# Mutating a minibinder against a FluMu gp41 family protein

A helical methionine stands out on the Mu-like prophage FluMu gp41 family protein from Burkholderia thailandensis, offering a flexible, greasy side chain amid many charged ones. The starting design, an 81-residue minibinder, surrounds it with side chains from its second and fifth helices. All structures and outcomes here are computed, and none comes from an experiment.

Target sequence: MIITLKHPLKLATGETVSTLTLRRGKRKDMAAAAKYSSDAGEQEDFLFARLTGLTVEDIGELDLADAKQLADSFRDMVEERDAAVDASAPAGAAGRDVRIDGRDAAAAR

Starting binder: MSAKERREKLLEIIDEAKKKHRERSLAFFALSEMRIIVLENEDEVLEKSAEKLDEAIEVVKNFDAGKAQKIFNEISELLLN

A model of the two together, with the target as the first chain:
Amino acid sequence: MIITLKHPLKLATGETVSTLTLRRGKRKDMAAAAKYSSDAGEQEDFLFARLTGLTVEDIGELDLADAKQLADSFRDMVEERDAAVDASAPAGAAGRDVRIDGRDAAAAR
Amino acid sequence: MSAKERREKLLEIIDEAKKKHRERSLAFFALSEMRIIVLENEDEVLEKSAEKLDEAIEVVKNFDAGKAQKIFNEISELLLN
């Protein structure tokens, strides 16, 4: 997912960027953020540093509006996956395969 | 309780927790992963994992996504074919 910043970010390298690429989260990203700190804000910054390829320090320099946009975009990706699972789930609907979107259950287990 | 009833109860608890923790990216993600495990697996598999799922839900309610992820990894290992 490409995110257009409202406030271009000057990276620690000196480069100024106007877009970020946010990849989908994985279980190991969640585990790494939780190990990084017990503080929710530090966990959040570390998570998005991993998902954008930036440093935690660079994430900390985001404008608050862009930080919110980043978090909202992440939540939208999670909700999109949840909706796809629901469309395939048997609960309240015709029996469908609950394995969805090429997810390999053996690899996940 | 039957596995079907357990699945339904777990989904309700998870959905309520997702509403409560919507603004916490890690908690929201952890609850989504847990929800997928509950929906993705057959009743027999859920019976083997039920105690661990209950532990994970409680841990996430208290904002400990790291412990929840550890419990998810244990559940995933139990579900290997």

The binder's Leu26, Phe29, Gln69 and Phe72 meet that methionine, Met30. Further along, its second helix crosses the target's Phe74, Val78 and Val85, flanked by salt bridges. Each variant is built from, and compared with, the best design so far, called the working design.

## 1. F29Y, R35G, L79W

With F29Y, R35G and L79W, the binder is far less likely to bind, by the model. No reliable complex emerges. Binder Phe29 sits against the target's Met30 and Phe74, where a hydroxyl may be awkward, and glycine forfeits Arg35's salt bridge to target Asp86. Binder Leu79 has no regular target contact. The three effects cannot be separated.

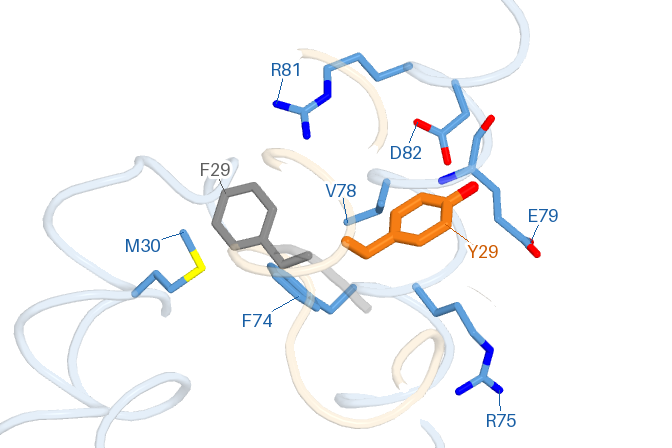
F29Y, overlaid on the earlier pose near target Met30, Phe74 and Val78, with the old side chain gray, the new one orange and target residues blue. In every panel, a dashed line is a polar contact in that particular model; some don't hold up in repeat predictions, and the text doesn't count them.

## 2. S25I, S32D, R35F

S25I, S32D and R35F make predicted binding much less likely, and the binder's placement becomes uncertain. The new side chains cannot reproduce Ser25's hydrogen bond to target Glu44 or Arg35's salt bridge to target Asp86. Binder Ser32 hydrogen-bonds to the target's Arg81 and Asp82, and an aspartate there could repel the latter.

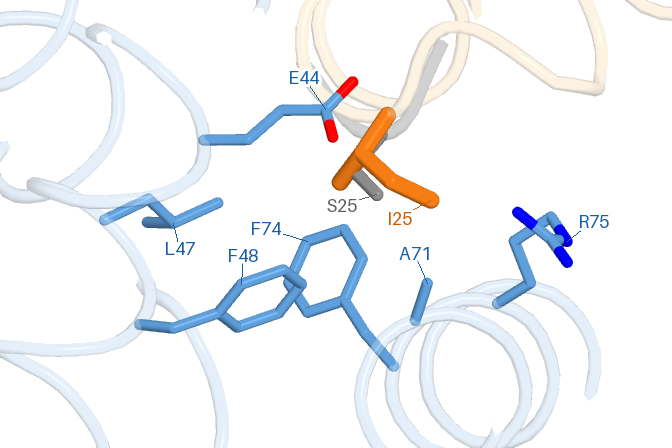
S25I beside target Glu44, Phe48 and Phe74.

## 3. F28H, E33V, L80Y

The model rates F28H, E33V and L80Y together as far less likely to bind. It settles on no arrangement. Histidine is a smaller, more polar stand-in for Phe28, which covers the target's Arg75, Val78 and Glu79. Valine cannot keep Glu33's salt bridges to target Arg27 and Arg81. Binder Leu80 has no lasting interface role.

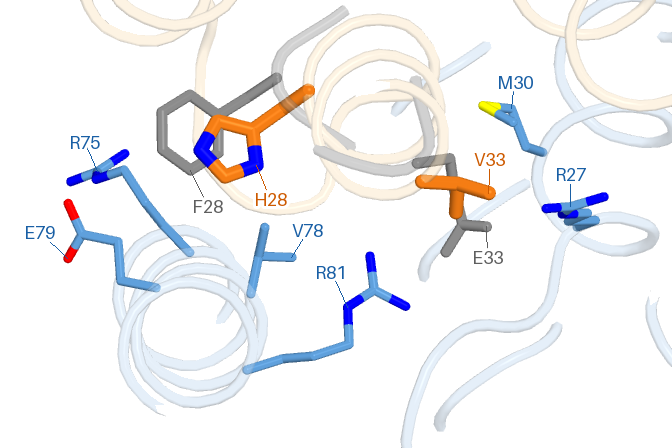
E33V and F28H, overlaid on the earlier pose near target Arg27, Arg75, Val78 and Arg81.

## 4. A30I

A30I alone leaves the design much less likely to bind, by the model. Binder Ala30 only grazes target Met30, and the variant has no dependable pose. A branched side chain may simply be too large this close to the methionine.

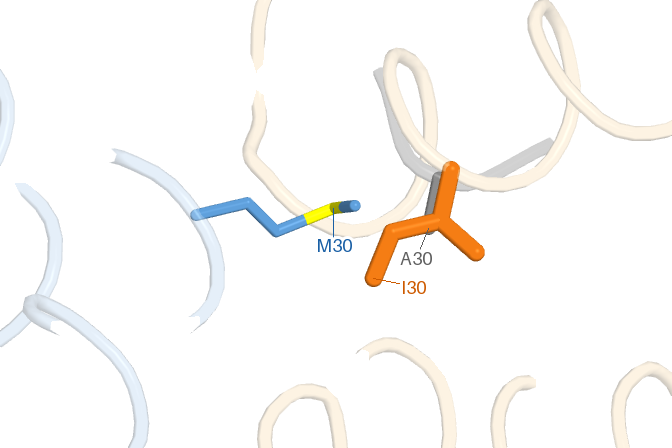
A30I, overlaid on the earlier pose beside target Met30.

## 5. F29T, I36W, S76D

The combination of F29T, I36W and S76D is less likely to bind, by the model. Binder Thr29 keeps the target's Met30 and Phe74 and adds Val78, but no longer reaches Gly25, Lys26 or Arg81. Trp36 retains target Val85 and loses Arg81, while Asp76 fails to replace the serine's hydrogen bond to target Arg27. Elsewhere, binder Gln69 gains target Ala34 and Ser32 loses its bond to Arg81. A thinner interface is the likely cost.

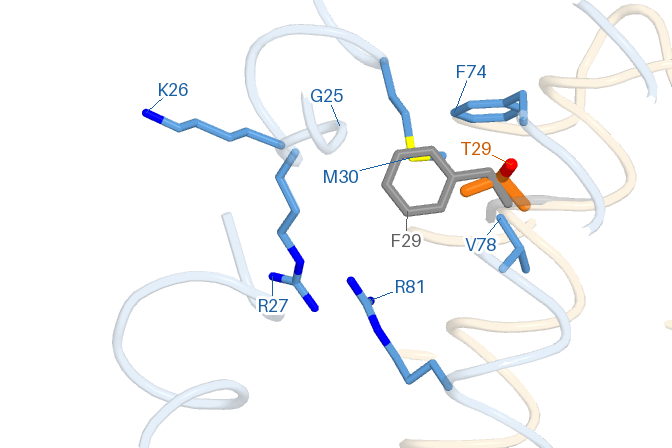
F29T among target Gly25, Lys26, Met30, Phe74 and Val78.

## 6. F29W

By the model, F29W on its own makes binding far less likely. Phenylalanine lies among the target's Gly25, Lys26, Met30, Phe74 and Arg81, whereas the tryptophan variant cannot be placed with confidence. The larger ring may not fit with the binder seated as it is.

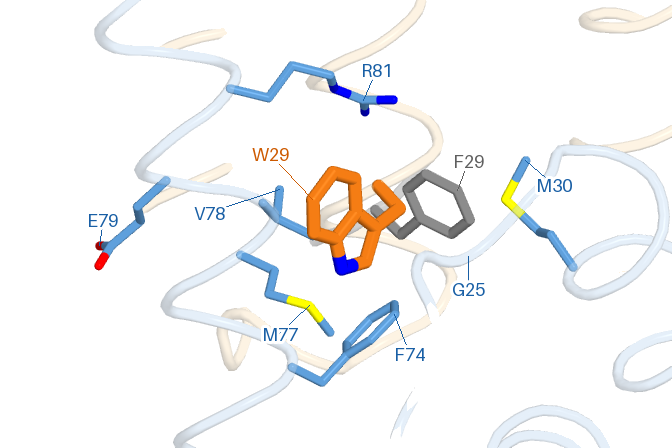
F29W, overlaid on the earlier pose near target Met30, Phe74 and Val78.

## 7. F28D, F72Y, L79I

F28D, F72Y and L79I lower the predicted likelihood of binding. Binder Asp28 only brushes target Arg75 and Val78, which the ring used to cover. Tyr72 keeps target Met30 and adds contact and a hydrogen bond with Arg27, while Ile79 stays out of the interface. The binder shifts, and its Ser25 lets go of target Glu44. Lost nonpolar surface plausibly outweighs the new bond.

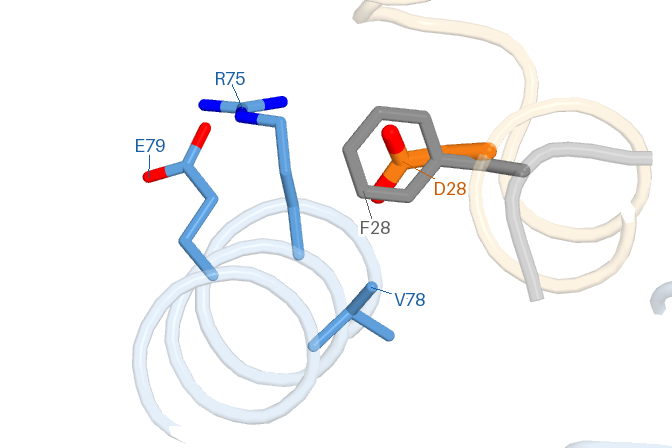
F28D facing target Arg75, Val78 and Glu79.

## 8. E40F

With E40F, the model finds binding far less likely and gives no trustworthy complex. Binder Glu40, on the second helix, has no persistent target partner, so the contacts do not explain this result.

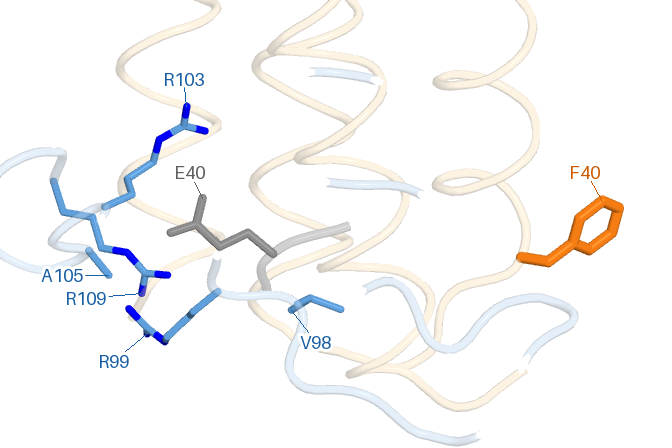
E40F, overlaid on the earlier pose near target Val98, Arg99 and Arg103.

## 9. E23D, F28M, R35K

A variant carrying E23D, F28M and R35K is much less likely to bind, by the model. Its position is unresolved. Both charges are conserved, but the shorter side chains may struggle to reach their target partners, Arg75 for binder Glu23 and Asp86 for binder Arg35. Methionine also lacks the flat face that Phe28 presents to target Val78.

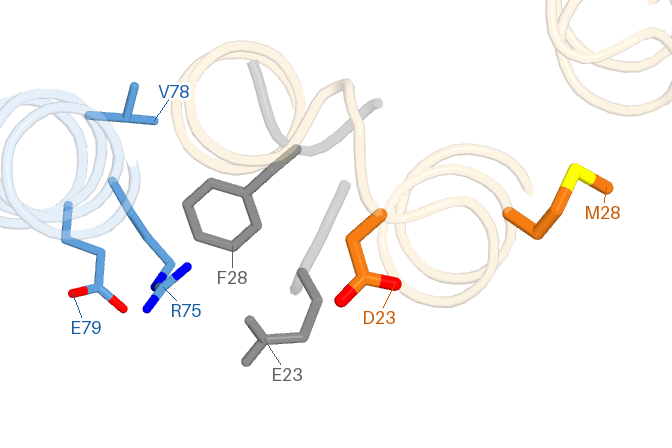
F28M and E23D, overlaid on the earlier pose near target Arg75, Val78 and Glu79.

## 10. S25P, F29W, G66K

S25P, F29W and G66K make the design more likely to bind, by the model, and all three enter the working design.

Proline, at the start of the binder's second helix, trades the serine's hydrogen bond for close contact with the target's Glu44, Phe48 and Ala71, while keeping Phe74. Trp29 retains target Gly25, Lys26, Met30 and Phe74, leaves Arg81, and reaches Asp29, Leu47 and Val78. Binder Gly66 only skimmed target Ala34, whereas Lys66 makes a backbone hydrogen bond with Gln43.

The pose shifts, and binder Arg24 gains a salt bridge to target Glu44. Binder Ser32 loses its bond to target Arg81, and Glu33 its close packing with Arg27. Since F29W alone was unfavorable, its companions probably allow a seating that accommodates the larger ring, though no single mutation can take the credit.

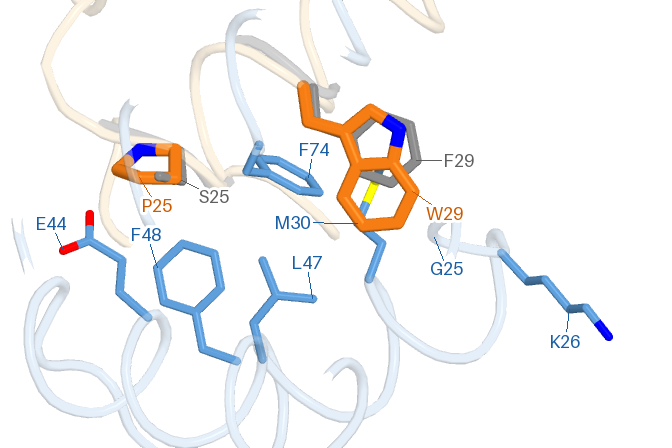
F29W and S25P against target Met30, Glu44, Leu47, Phe48 and Phe74.

## 11. P25F, F28A, E33R

Binding becomes far less likely in the model with P25F, F28A and E33R. No convincing complex remains. Phenylalanine may overfill Pro25's place beside target Phe48, and alanine removes the ring over target Val78. Arginine at binder position 33 puts a positive charge where glutamate paired with the target's Arg27 and Arg81.

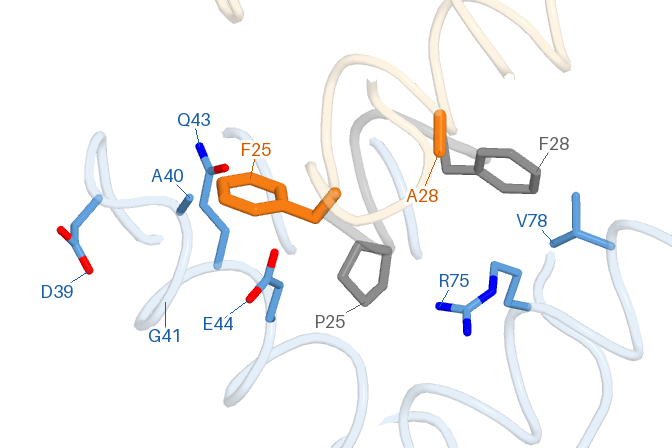
P25F and F28A, overlaid on the earlier pose near target Glu44, Arg75 and Val78.

## 12. V45I

V45I alone is far more likely to bind, by the model, and is carried into the working design. Neither residue at this third-helix position contacts the target consistently, and the only interface change is that binder Glu33 leaves target Met30. The contacts offer no explanation, though the extra carbon might improve the binder's internal packing.

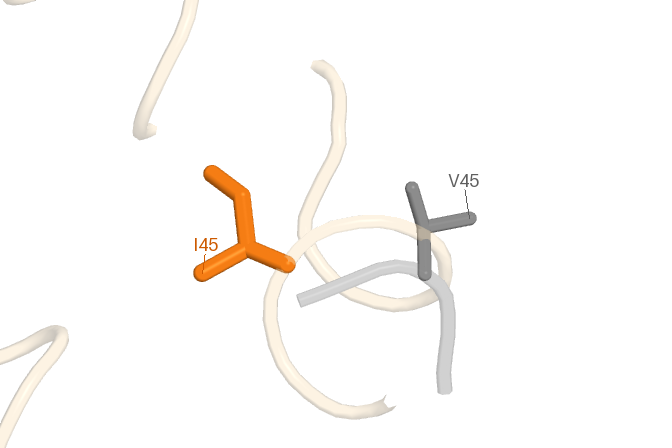
V45I, with the old binder overlaid on the new pose and no target residue close enough to draw.

## 13. F28L

F28L sharply reduces the modelled likelihood of binding, leaving no well-defined pose. This variant isolates binder position 28. Leucine is still hydrophobic, so the surface formed by target Arg75, Val78 and Glu79 seems to need the breadth of the phenylalanine ring.

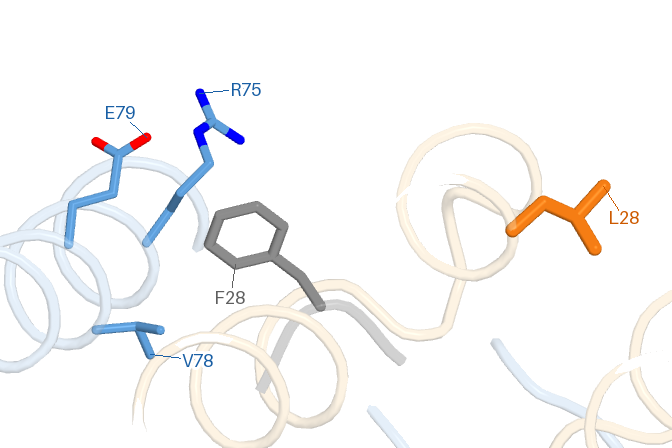
F28L, overlaid on the earlier pose beside target Arg75, Val78 and Glu79.

## 14. S32G, R35F, Q69N

Together, S32G, R35F and Q69N are much less likely to bind, by the model. Binder Gly32 loses the hydrogen bond to target Asp82, and Phe35 replaces salt bridges to Asp82 and Asp86 with no stable contact. The shorter Asn69 keeps target Met30 and Ala34 but misses Ala31. Binder Ile36 and Phe72 also disengage from target Arg81 and Met30, respectively. Leaving the aspartates without these partners probably contributes.

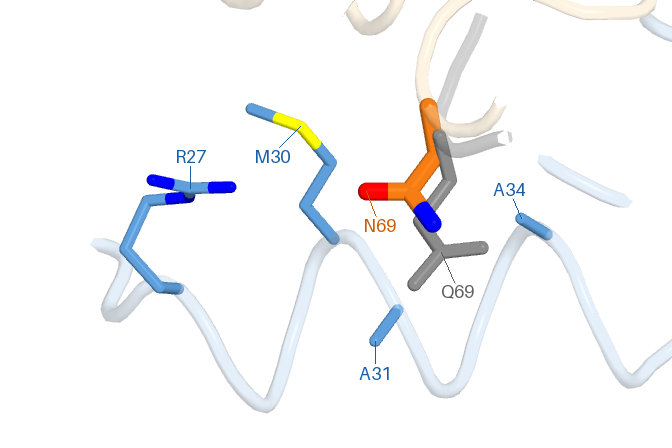
Q69N near target Met30, Ala31 and Ala34.

## 15. L26F

The L26F variant is less likely to bind, by the model. The ring keeps leucine's contacts with target Met30, Ala33 and Gln43 and adds Ala34. Binder Glu33 regains target Met30, but Gln69 loses Ala31. The added bulk may crowd the neighboring helix, so extra contact need not mean a better fit.

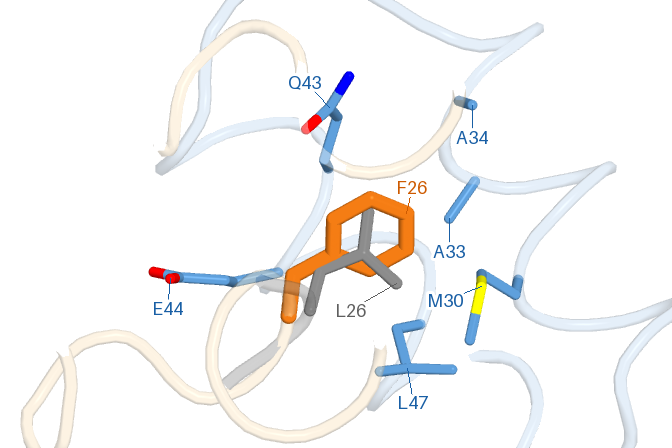
L26F among target Met30, Ala33, Ala34 and Gln43.

## 16. L26S, R35Q, S76E

L26S, R35Q and S76E bring a large fall in the predicted likelihood of binding. The model cannot dock this variant reliably. Serine strips away Leu26's nonpolar contact with target Met30 and Ala33, and neutral glutamine cannot form salt bridges to target Asp82 and Asp86. Binder Ser76 has no regular partner in this working design.

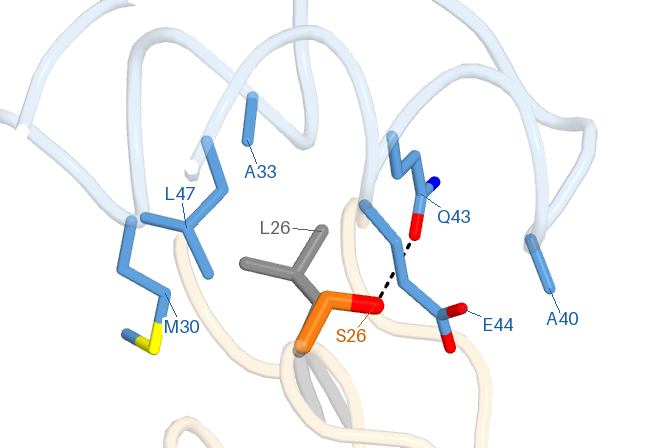
L26S near target Met30, Ala33 and Gln43.

## 17. F72Q

By the model, F72Q is far less likely to bind. Binder Phe72 rests against the target's Arg27 and Met30, and glutamine holds neither. The pose shifts, with binder Glu33 now touching Met30. The ring appears to anchor the fifth helix.

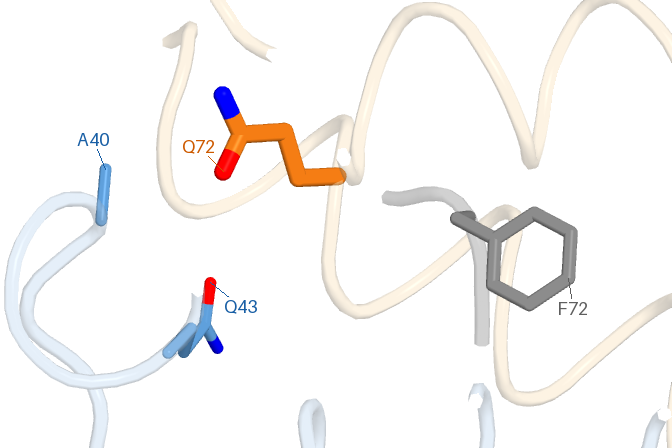
F72Q, with the old binder overlaid on the new pose, near target Ala40 and Gln43.

## 18. R24Y, R35Y, I36Y

R24Y, R35Y and I36Y leave the binder much less likely to bind, by the model, with no credible placement. Tyrosines cannot supply the salt bridges from Arg24 to target Glu44, or from Arg35 to target Asp82 and Asp86. A ring may also be too bulky for Ile36's place against target Arg81 and Val85.

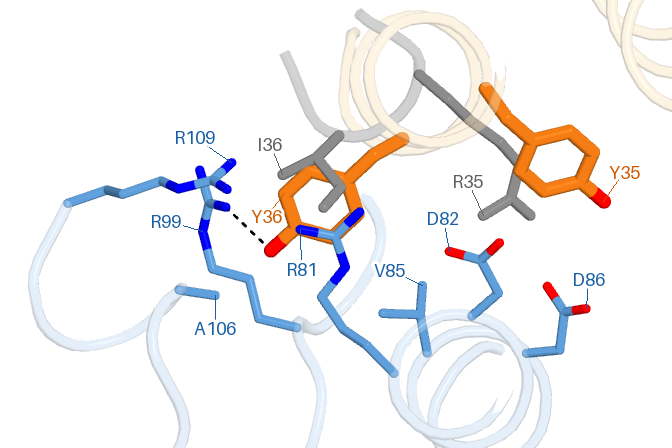
I36Y and R35Y near target Arg81, Asp82, Val85 and Asp86.

## What this target wants

The best design overall is variant 12, carrying S25P, F29W, V45I and G66K. It is far more likely to bind than the start, by the model, and its interface is confidently predicted.

Final binder: MSAKERREKLLEIIDEAKKKHRERPLAFWALSEMRIIVLENEDEILEKSAEKLDEAIEVVKNFDAKKAQKIFNEISELLLN

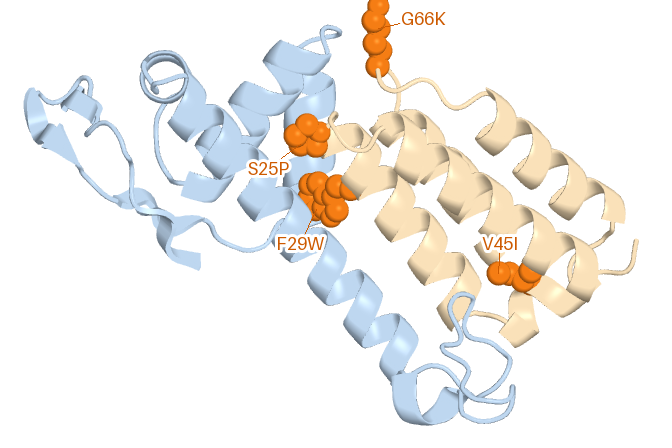
The final complex, with the target pale blue, the binder pale orange and the side chains that differ from the start as orange spheres.

The predictions favor a closely fitted nonpolar center. Around target Met30, the binder does best with leucine at 26, a small alanine at 30 and an aromatic ring at 72, with Gln69 alongside. Phe28 covers target Arg75 and Val78, while Ile36 and Leu39 meet target Val85. Trp29 spans target Met30, Leu47 and Phe74, but is favored only in the company of Pro25 and Lys66. Away from the interface, isoleucine is preferred to valine at binder position 45.

At the rim, the favored design complements the target's charges. Binder Lys18, Ser32 and Arg35 engage target Asp82, with Arg35 also reaching Asp86. Binder Arg22 and Arg24 pair with target Glu79 and Glu44, and binder Glu23 and Glu33 with target Arg75 and Arg81. Support for these pairings is less direct, since those tested were changed only in combinations.

The predictions argue against giving up the rings at binder positions 28 and 72, adding bulk at 26 or 30, putting phenylalanine at 40, or removing charges from the rim.